Side-chain changes in a nanobody against cytosine deaminase

Target, cytosine deaminase (possibly a single domain): MAILSDMDAFGVRVAYQQAKKSYDEGGIPIGSCIVHTTSRGVEVLGQGHNSRVQKSSATLHGEISALEDAGRLKAEVYRGATIYTTLSPCIMCTGAILLYKIPRVVIAENRNFVGGEELLRKNGVEVVVLDDDQCKELMGRFIKERPNIWYEDIGENVPNA

Starting binder, a 119-residue nanobody: QLQLQESGPGLVKPSETLSLTCTVSGGSISTDDILWGWIRQPPGKGLEWIGHIYNGEDISYEPSLENRVTISVDTSKNQFSLKLSSVTAADTAVYYCARLDTQTFRLHRGQGTLVTVSS

The predicted pose of the binder on its target:
């Protein structure tokens, strides 16, 4: 099965569906998926969404959830991977990407939050930002509806009005 | 066997509406966890995502096209459709319908249909 050069748009749609699932459950709508080309073709290694609310978790951001879903993999597998994520990865998730030397990150939007993009680039990770309207709208809506939960997730207090 | 087949006019005049239908056989358009999408390849350029439907109801469009594009589903015919209004020569492309399984990342595409925008 052939994978097209525009696979990024579809990968971001998969990440978005994870974000939407989280939103529908009352959680933070950040989704991610990890894709790898193998000898058997292209496959999803893992996918997930921020589960701070759903699992009362301090660490299960979308990217970490996708890594957990992928499970225990050998180093060479990560080196052929692309991670698709709906929002710019925070410093924690940036560290995970760097730890496993995942070479490519596709970010749907960075208007609601900018995380470790520059650190990723400085360490040789290819960073693509798509400025996706659907992902911006969903995350923006959640921040407006549940600001306490969002700022809690990034270690902050809600700014004074 | 799962198959996707594009149908519609191959020639469209400028300012008119491009209209294509994708007929799905060997599977249901209502299947969960599937993105049903439209992509195109203009002459000498890479592929462009136009839009998709997730789980038969969540519709997304490429932002640069969203004012001109409509994607719709007819579950009774197991079809989904593309309309692109106010076309110009820049809309000349090979148009493909596609099915992406979000759990396996397996992509099925139709053969593609050339749509030429010309007076």
């Amino acid at each position: 099965m052939a994978i097209l050069s525009d696979m990024d748009a579809f990968g971001v749609r998969v990440a978005y569906q994870q974000a939407k699932k989280s939103y529908d459950e009352g959680g933070i709508p950040i989704g991610s998926c990890i894709v790898h080309t193998t000898s058997r073709g292209v496959e999803v290694l893992g996918q997930g969404h921020n589960s701070r609310v759903q699992k009362s978790s301090a660490t299960l951001h979308g990217e970490i959830s996708a890594l957990e879903d992928a499970g225990r993999l050998k180093a060479e597998v990560y080196r052929g991977a692309t991670i698709y994520t709906t929002l710019s990865p925070c410093i924690m998730c940036t560290g995970a990407i760097l730890l496993y030397k995942i070479p490519r990150v596709v970010i749907a939007e960075n208007r609601n939050f900018v995380g470790g993009e520059e650190l990723l680039r400085k360490n040789g990770v290819e960073v693509v930002v798509l400025d996706d309207d659907q992902c911006k709208e969903l995350m923006g809506r959640f921040i407006k509806e549940r600001p306490n939960i969002w700022y809690e997730d990034i270690g902050e207090n809600v700014p004074n009005a | 066997q799962l198959q996707l087949q594009e149908s519609g006019p191959g020639l469209v005049k400028p300012s008119e509406t491009l209209s294509l239908t994708c007929t799905v056989s060997g599977g249901s358009i209502s299947t969960d966890d599937i993105l049903w999408g439209w992509i195109r390849q203009p002459p000498g350029k890479g592929l462009e995502w136009i839009g998709h439907i997730y789980n038969g109801e969540d519709i997304s469009y490429e932002p640069s096209l969203e004012n001109r594009v409509t994607i719709s589903v007819d579950t009774s015919k197991n079809q989904f459709s593309l309309k692109l209004s106010s076309v110009t020569a820049a809309d000349t492309a090979v148009y493909y319908c596609a099915r992406l399984d979000t759990q396996t990342f397996r992509l099925h595409r139709g053969q593609g249909t050339l749509v030429t925008v010309s007076s």

The site spanned helices and strands of the target. A helical stretch from Asp6 to Asp24 presented hydrophobic Met7, Phe10 and Val14, along with Gly11, Arg13, Tyr16, Gln17 and Lys20. Strands contributed Cys33, Val35, Val42, Glu43, Val44, Gln47 and Tyr84, and another helical stretch added Asp133, Gln134 and Glu137.

All structures and shifts in binding were computed, and none was checked by measurement. Each mutant was made from the best design so far, called the parent. Residues are numbered sequentially along each chain, without an antibody scheme, and CDR1, CDR2 and CDR3 are the binder's variable loops.

1. The first mutant changed binder tyrosine 54 to phenylalanine in CDR2 and leucine 107 to phenylalanine in CDR3. The starting design could not be placed reliably on the target, so neither old residue had assignable contacts. The pair's predicted effect was stronger binding. Phe54 lay against target Gln17, and Phe107 against target Phe10. Contact between aromatic rings may have helped, but neither change could be credited alone. This mutant became the parent.

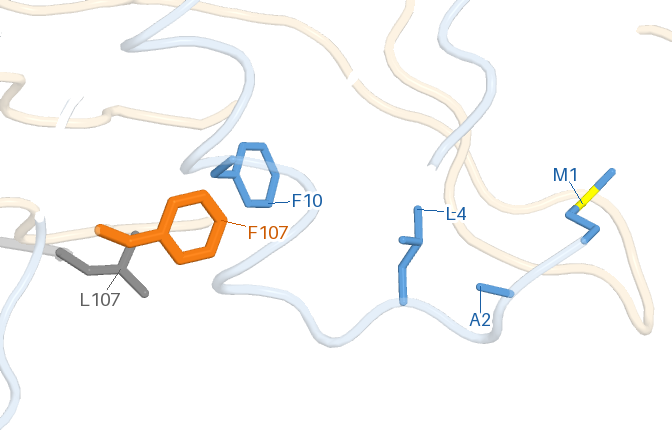
Leucine 107 to phenylalanine, with the old side chain in gray, the new one in orange, and target Met1, Ala2, Leu4 and Phe10 in blue. In every panel, a dashed line is a polar contact in that particular model; the description keeps to bonds found in a majority of the models.

2. Binder tyrosine 61, a CDR2 residue that only grazed target Gln134, was changed to arginine. Predicted binding was on par with the parent's, and the parent was kept. Arginine also just brushed Gln134. Elsewhere, binder Leu35, His52 and Phe105 picked up target Phe10, Arg13 and Cys33, respectively, and binder Asp58 no longer sat near the like charge of target Asp24. Position 61 was probably too peripheral for this exchange to matter.

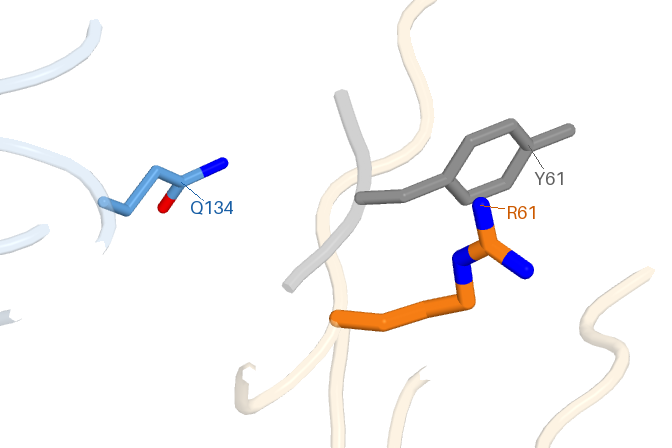
Tyrosine 61 to arginine, shown with target Gln134.

3. In CDR3, binder leucine 100, which rested on target Phe10 and Val14, was changed to tryptophan. The computed result was a large loss of binding relative to the parent. The mutant had no reliable placement, so its contacts could not be read. The double ring may have been too bulky to fit against the helix.

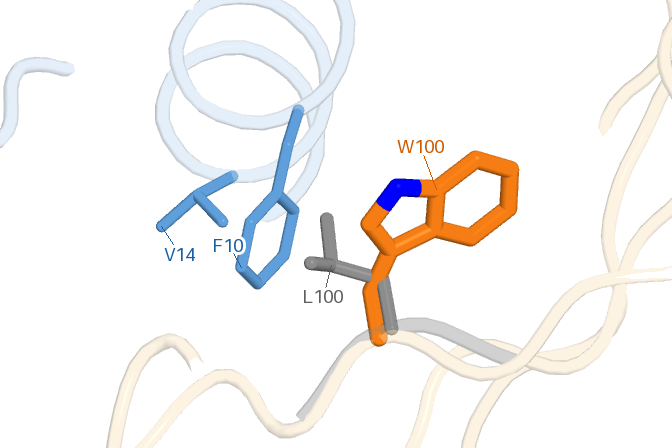
Leucine 100 to tryptophan, shown with target Phe10 and Val14.

4. Binder phenylalanine 54, which lay against target Gln17, was changed to isoleucine. The expected effect was weaker binding, and the arrangement of the complex became uncertain. Both residues are hydrophobic, but a flat ring may cover a glutamine side chain better than a shorter, branched group does.

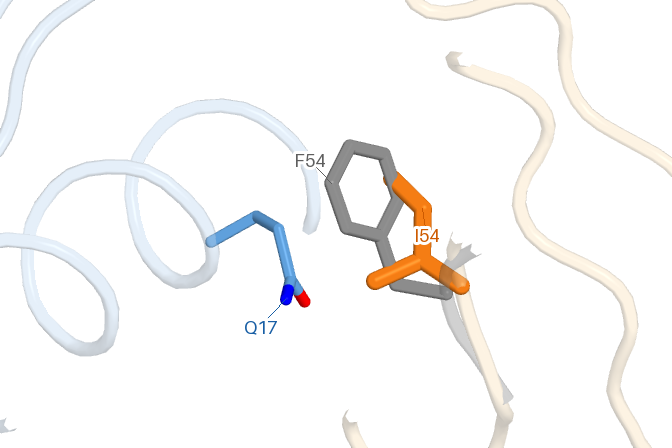
Phenylalanine 54 to isoleucine, overlaid on the parent's pose with target Gln17.

5. In CDR1, binder leucine 35, which touched target Arg13 and Gln17, was changed to arginine. This mutant's modelled binding was far weaker than the parent's, and no dependable complex emerged. A long, positively charged side chain beside target Arg13 could have brought both crowding and repulsion.

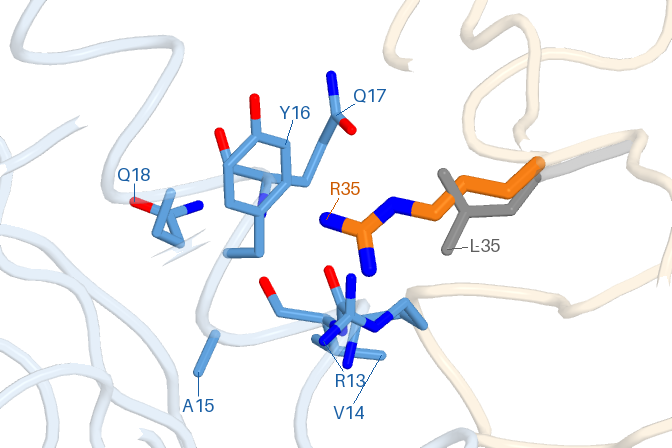
Leucine 35 to arginine, overlaid on the parent's pose with target Arg13 through Gln18.

6. The same binder leucine 35, against target Arg13 and Gln17, was changed to threonine. The prediction was a large loss relative to the parent, with the binder's position unresolved. Threonine is smaller and more polar, and probably could not replace leucine's contact with the hydrocarbon portions of those target side chains.

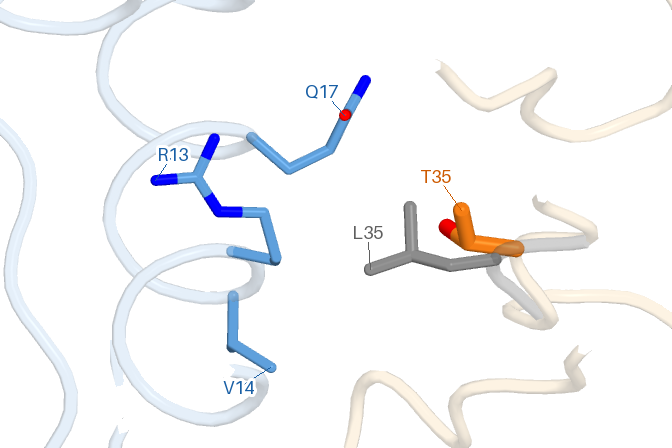
Leucine 35 to threonine, overlaid on the parent's pose with target Arg13, Val14 and Gln17.

7. Binder phenylalanine 107, which met target Phe10, was changed to tryptophan. The predicted effect was much weaker binding, and there was no trustworthy structure to inspect. Aromatic character alone was evidently insufficient, perhaps because the larger ring system did not fit beside Phe10.

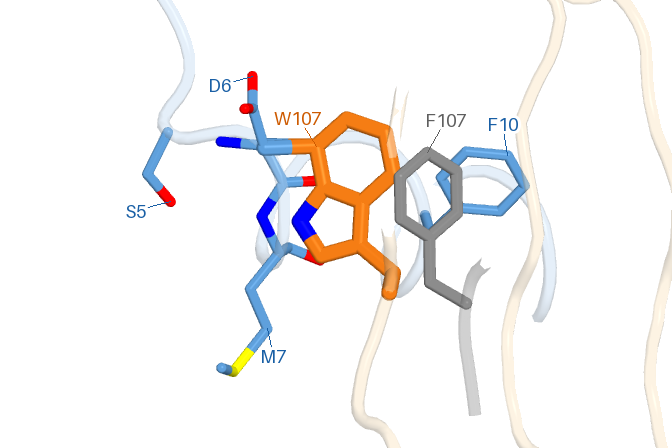
Phenylalanine 107 to tryptophan, shown with target Ser5, Asp6, Met7 and Phe10.

8. In CDR3, binder threonine 104, which lightly touched target Val42, Glu43 and Val44, was changed to valine. Binding was computed to be far weaker than the parent's, and the mutant could not be positioned with confidence. The slight original contacts did not explain so large an effect. Valine replaces a hydroxyl with a methyl group, so one possibility is that the hydroxyl supported the loop's shape or hydration.

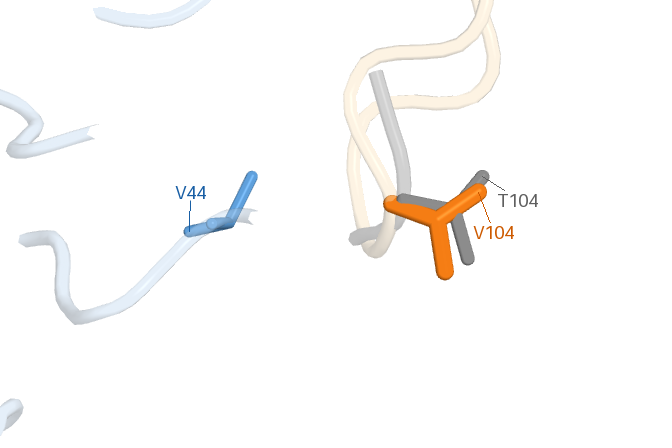
Threonine 104 to valine, shown with target Val44.

9. Binder leucine 100, on target Phe10 and Val14, was changed to tyrosine. The predicted result was a large loss of binding relative to the parent, without a credible placement. Together with the tryptophan mutant, this suggested that there was too little room here for an aromatic side chain.

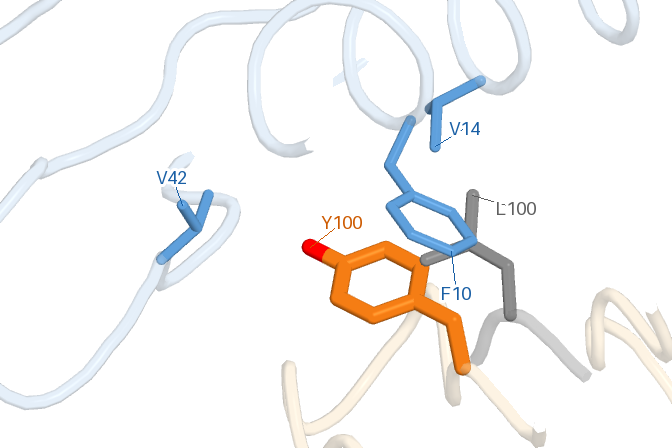
Leucine 100 to tyrosine, shown with target Phe10, Val14 and Val42.

10. This mutant changed binder threonine 102 to valine and phenylalanine 107 to leucine. Thr102 had touched target Val14 and made a backbone hydrogen bond to target Gln47, while Phe107 had met target Phe10. The expected effect was weaker binding, and the new contacts were uncertain. Losing the ring at 107 or the hydroxyl at 102 could have been responsible, but the two effects could not be separated.

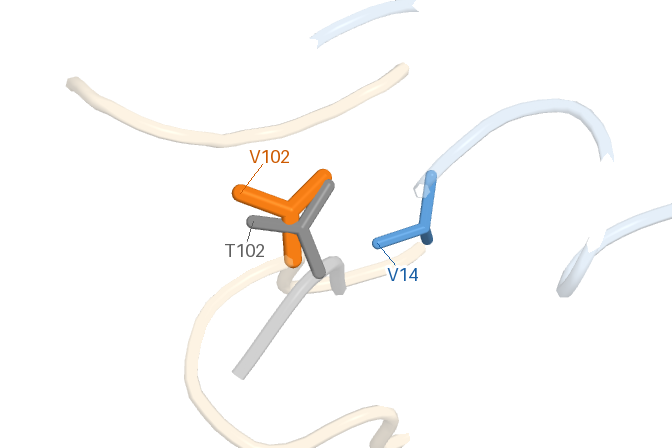
Threonine 102 to valine, shown with target Val14.

11. Binder serine 60 was changed to aspartate, and phenylalanine 105 to glutamate. Ser60, in CDR2, had skimmed target Tyr16, Lys20 and Gln134. Phe105, in CDR3, had nestled among target Met7, Gly11, Val14, Val35, Val42, Val44 and Tyr84. Modelled binding was far weaker than the parent's, with no reliable complex. Burying a charge in that largely hydrophobic pocket would be costly, although the aspartate may also have contributed.

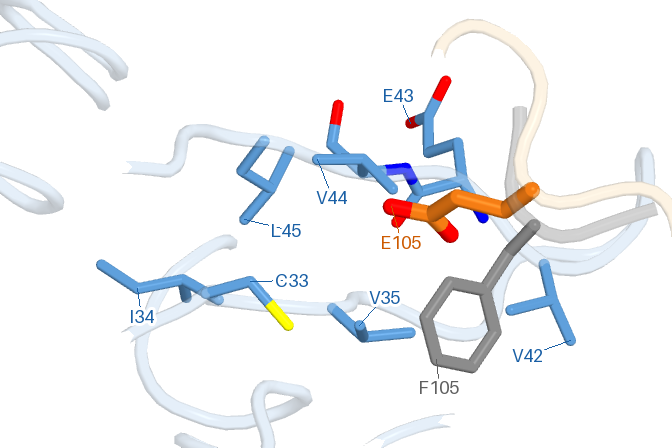
Phenylalanine 105 to glutamate, overlaid on the parent's pose with target residues including Cys33, Val35, Val42 and Val44.

12. Binder serine 60 was changed to proline, and phenylalanine 105 to asparagine, again altering the light contact near target Tyr16 and the ring in the pocket. The computed result was a large loss of binding, and the binder's placement was unclear. Proline could have distorted CDR2, and asparagine could have left the pocket poorly filled. This pair did not distinguish those explanations.

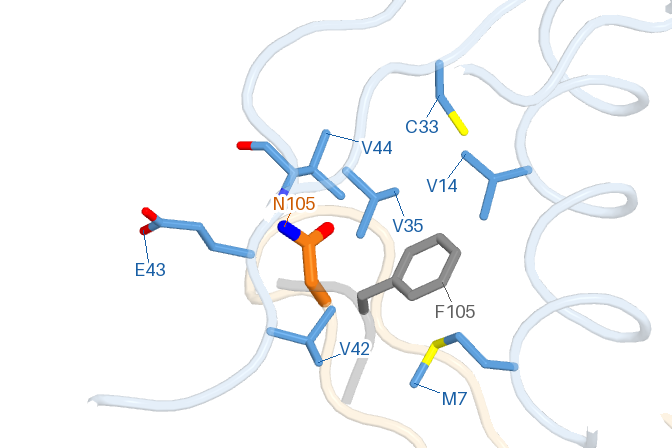
Phenylalanine 105 to asparagine, overlaid on the parent's pose with target residues including Met7, Val14, Val35 and Val44.

13. Binder phenylalanine 105, in the pocket between the target's helix and strands, was changed to valine with no accompanying change. The modelled effect was much weaker binding, and no new contacts could be assigned. Valine kept the hydrophobic character but was probably too short to reach across the pocket.

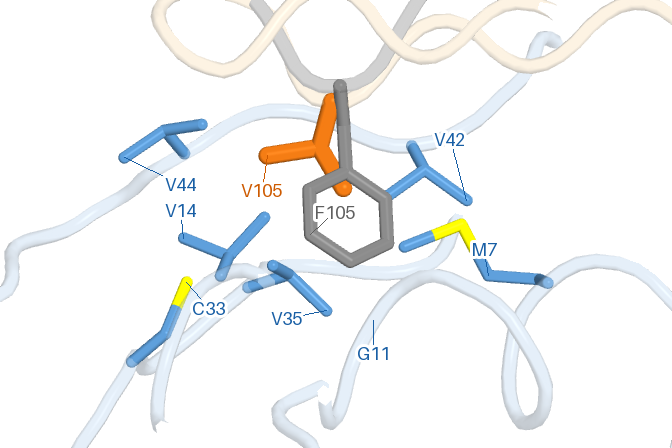
Phenylalanine 105 to valine, shown with target Met7, Gly11, Val14, Cys33, Val35, Val42 and Val44.

14. Binder phenylalanine 105, surrounded by target Met7 and the pocket's valines, was changed to tyrosine. Predicted binding was weaker than the parent's, though the drop was smaller than with valine. The geometry of the complex was again uncertain. Keeping the ring may have preserved some fit, while the added hydroxyl may have lacked room or a polar partner.

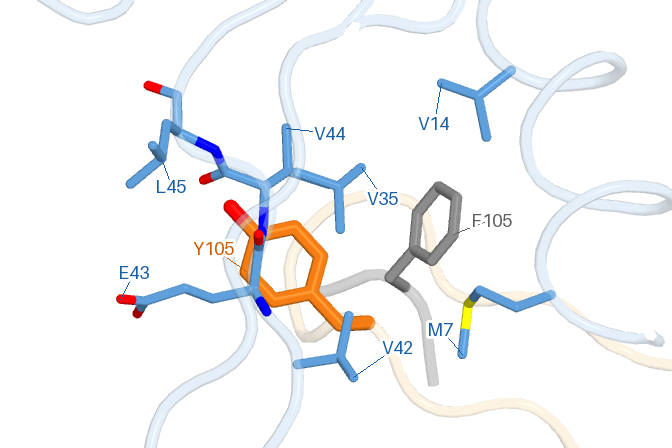
Phenylalanine 105 to tyrosine, overlaid on the parent's pose with target residues including Met7, Val14, Val35 and Val42.

15. Binder leucine 35, against target Arg13 and Gln17, was changed to isoleucine. The computed result was a gain in binding over the parent. Ile35 kept both partners, while target Phe10 gained contact with binder Phe105 and lost it with binder Ile39. Unlike arginine or threonine, isoleucine preserved leucine's size and hydrophobicity, and its different branching may have let the helix settle more favorably. This mutant became the parent.

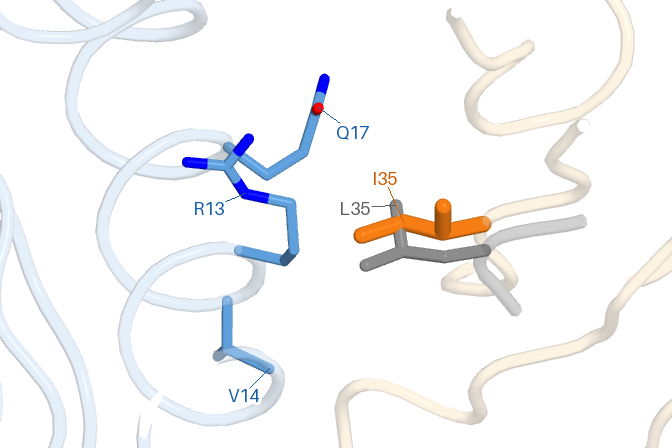
Leucine 35 to isoleucine, shown with target Arg13, Val14 and Gln17.

16. Binder leucine 100, which in this parent rested on target Phe10, was changed to glycine. The predicted effect was much stronger binding. Gly100 itself hardly reached Phe10, but binder Ile35 now met that ring, binder Phe105 gained contact with target Tyr84, and binder Glu62 touched target Asp133. Removing the side chain may have let neighboring residues seat better or relaxed the loop, consistent with the losses from tryptophan and tyrosine. The glycine was carried forward in the new parent.

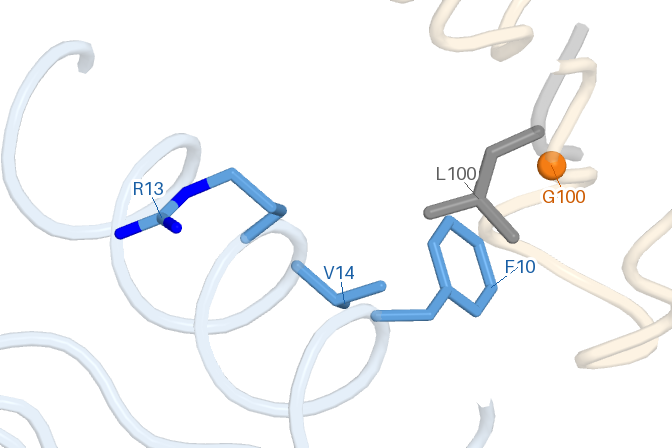
Leucine 100 to glycine, shown with target Phe10, Arg13 and Val14.

17. Binder glycine 100, in glancing contact with target Phe10, was changed to threonine. This mutant's modelled binding was far weaker than the parent's. Binder Thr100, Trp49 and Ala98 all lay against Phe10, and binder Asp58 gained a hydrogen bond to target Gln17, but binder Ile35 lost both Phe10 and Gln17. Even a modest side chain at 100 apparently displaced packing that was worth more than the contacts it added.

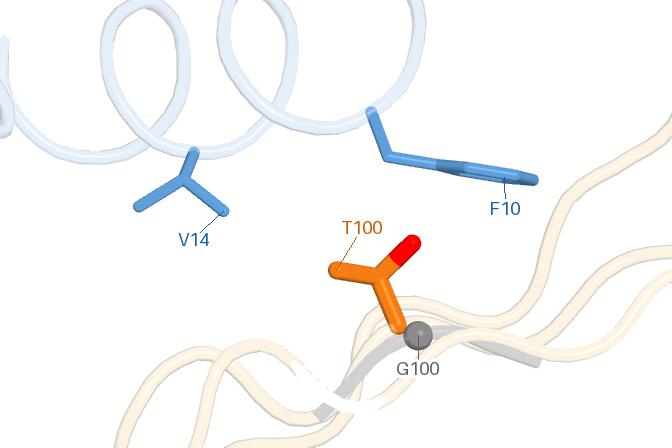
Glycine 100 to threonine, shown with target Phe10 and Val14.

18. Binder phenylalanine 105, now touching target Phe10 as well as the rest of its pocket, was changed to asparagine on its own. The prediction was a large loss of binding relative to the parent, with no dependable placement. Asparagine was thus unfavorable even without proline at 60, probably because a small polar amide suited the hydrophobic pocket poorly.

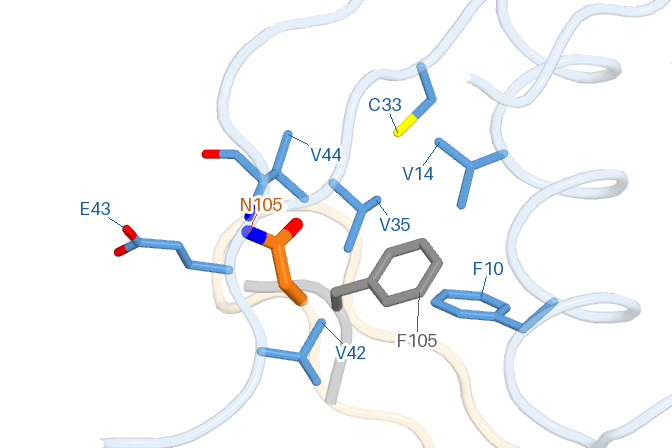
Phenylalanine 105 to asparagine, overlaid on the parent's pose with target residues including Phe10, Val14, Val35 and Val44.

The best design overall was mutant 16, which combined leucine 35 to isoleucine, tyrosine 54 to phenylalanine, leucine 100 to glycine and leucine 107 to phenylalanine. It was predicted to bind far better than the starting design, and its interface was modelled with confidence.

Its sequence: QLQLQESGPGLVKPSETLSLTCTVSGGSISTDDIIWGWIRQPPGKGLEWIGHIFNGEDISYEPSLENRVTISVDTSKNQFSLKLSSVTAADTAVYYCARGDTQTFRFHRGQGTLVTVSS

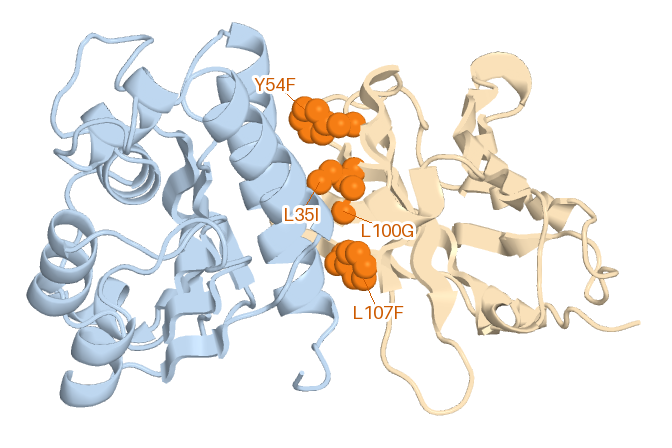
The whole final complex, with the target in pale blue, the binder in pale orange and the side chains that differ from the start as orange spheres.

Against this target, the predictions favored closely fitted hydrophobic packing around Phe10 and the adjoining pocket. Binder position 105 did best with phenylalanine, which spanned helix and strands where smaller or more polar residues fared worse. Isoleucine was preferred at 35, against target Phe10, Arg13 and Gln17, together with glycine at 100, which apparently left room for that packing. Phenylalanine was favored over isoleucine at 54, against target Gln17, and over tryptophan at 107, against target Asp6 and Phe10. Threonine was worth keeping at 104 despite its light contacts, and possibly at 102, which was never changed alone.

Polar contacts surrounded this core in the final model, although none was tested separately. Binder His52 made a hydrogen bond to target Gln17, and binder Asp58 and Arg109 formed salt bridges with target Lys20 and Asp6, respectively. Binder position 61 accepted either tyrosine or arginine. The predictions argued against adding bulk at 100, placing arginine or threonine at 35, enlarging the ring at 107, and shrinking the side chain or adding polarity at 105.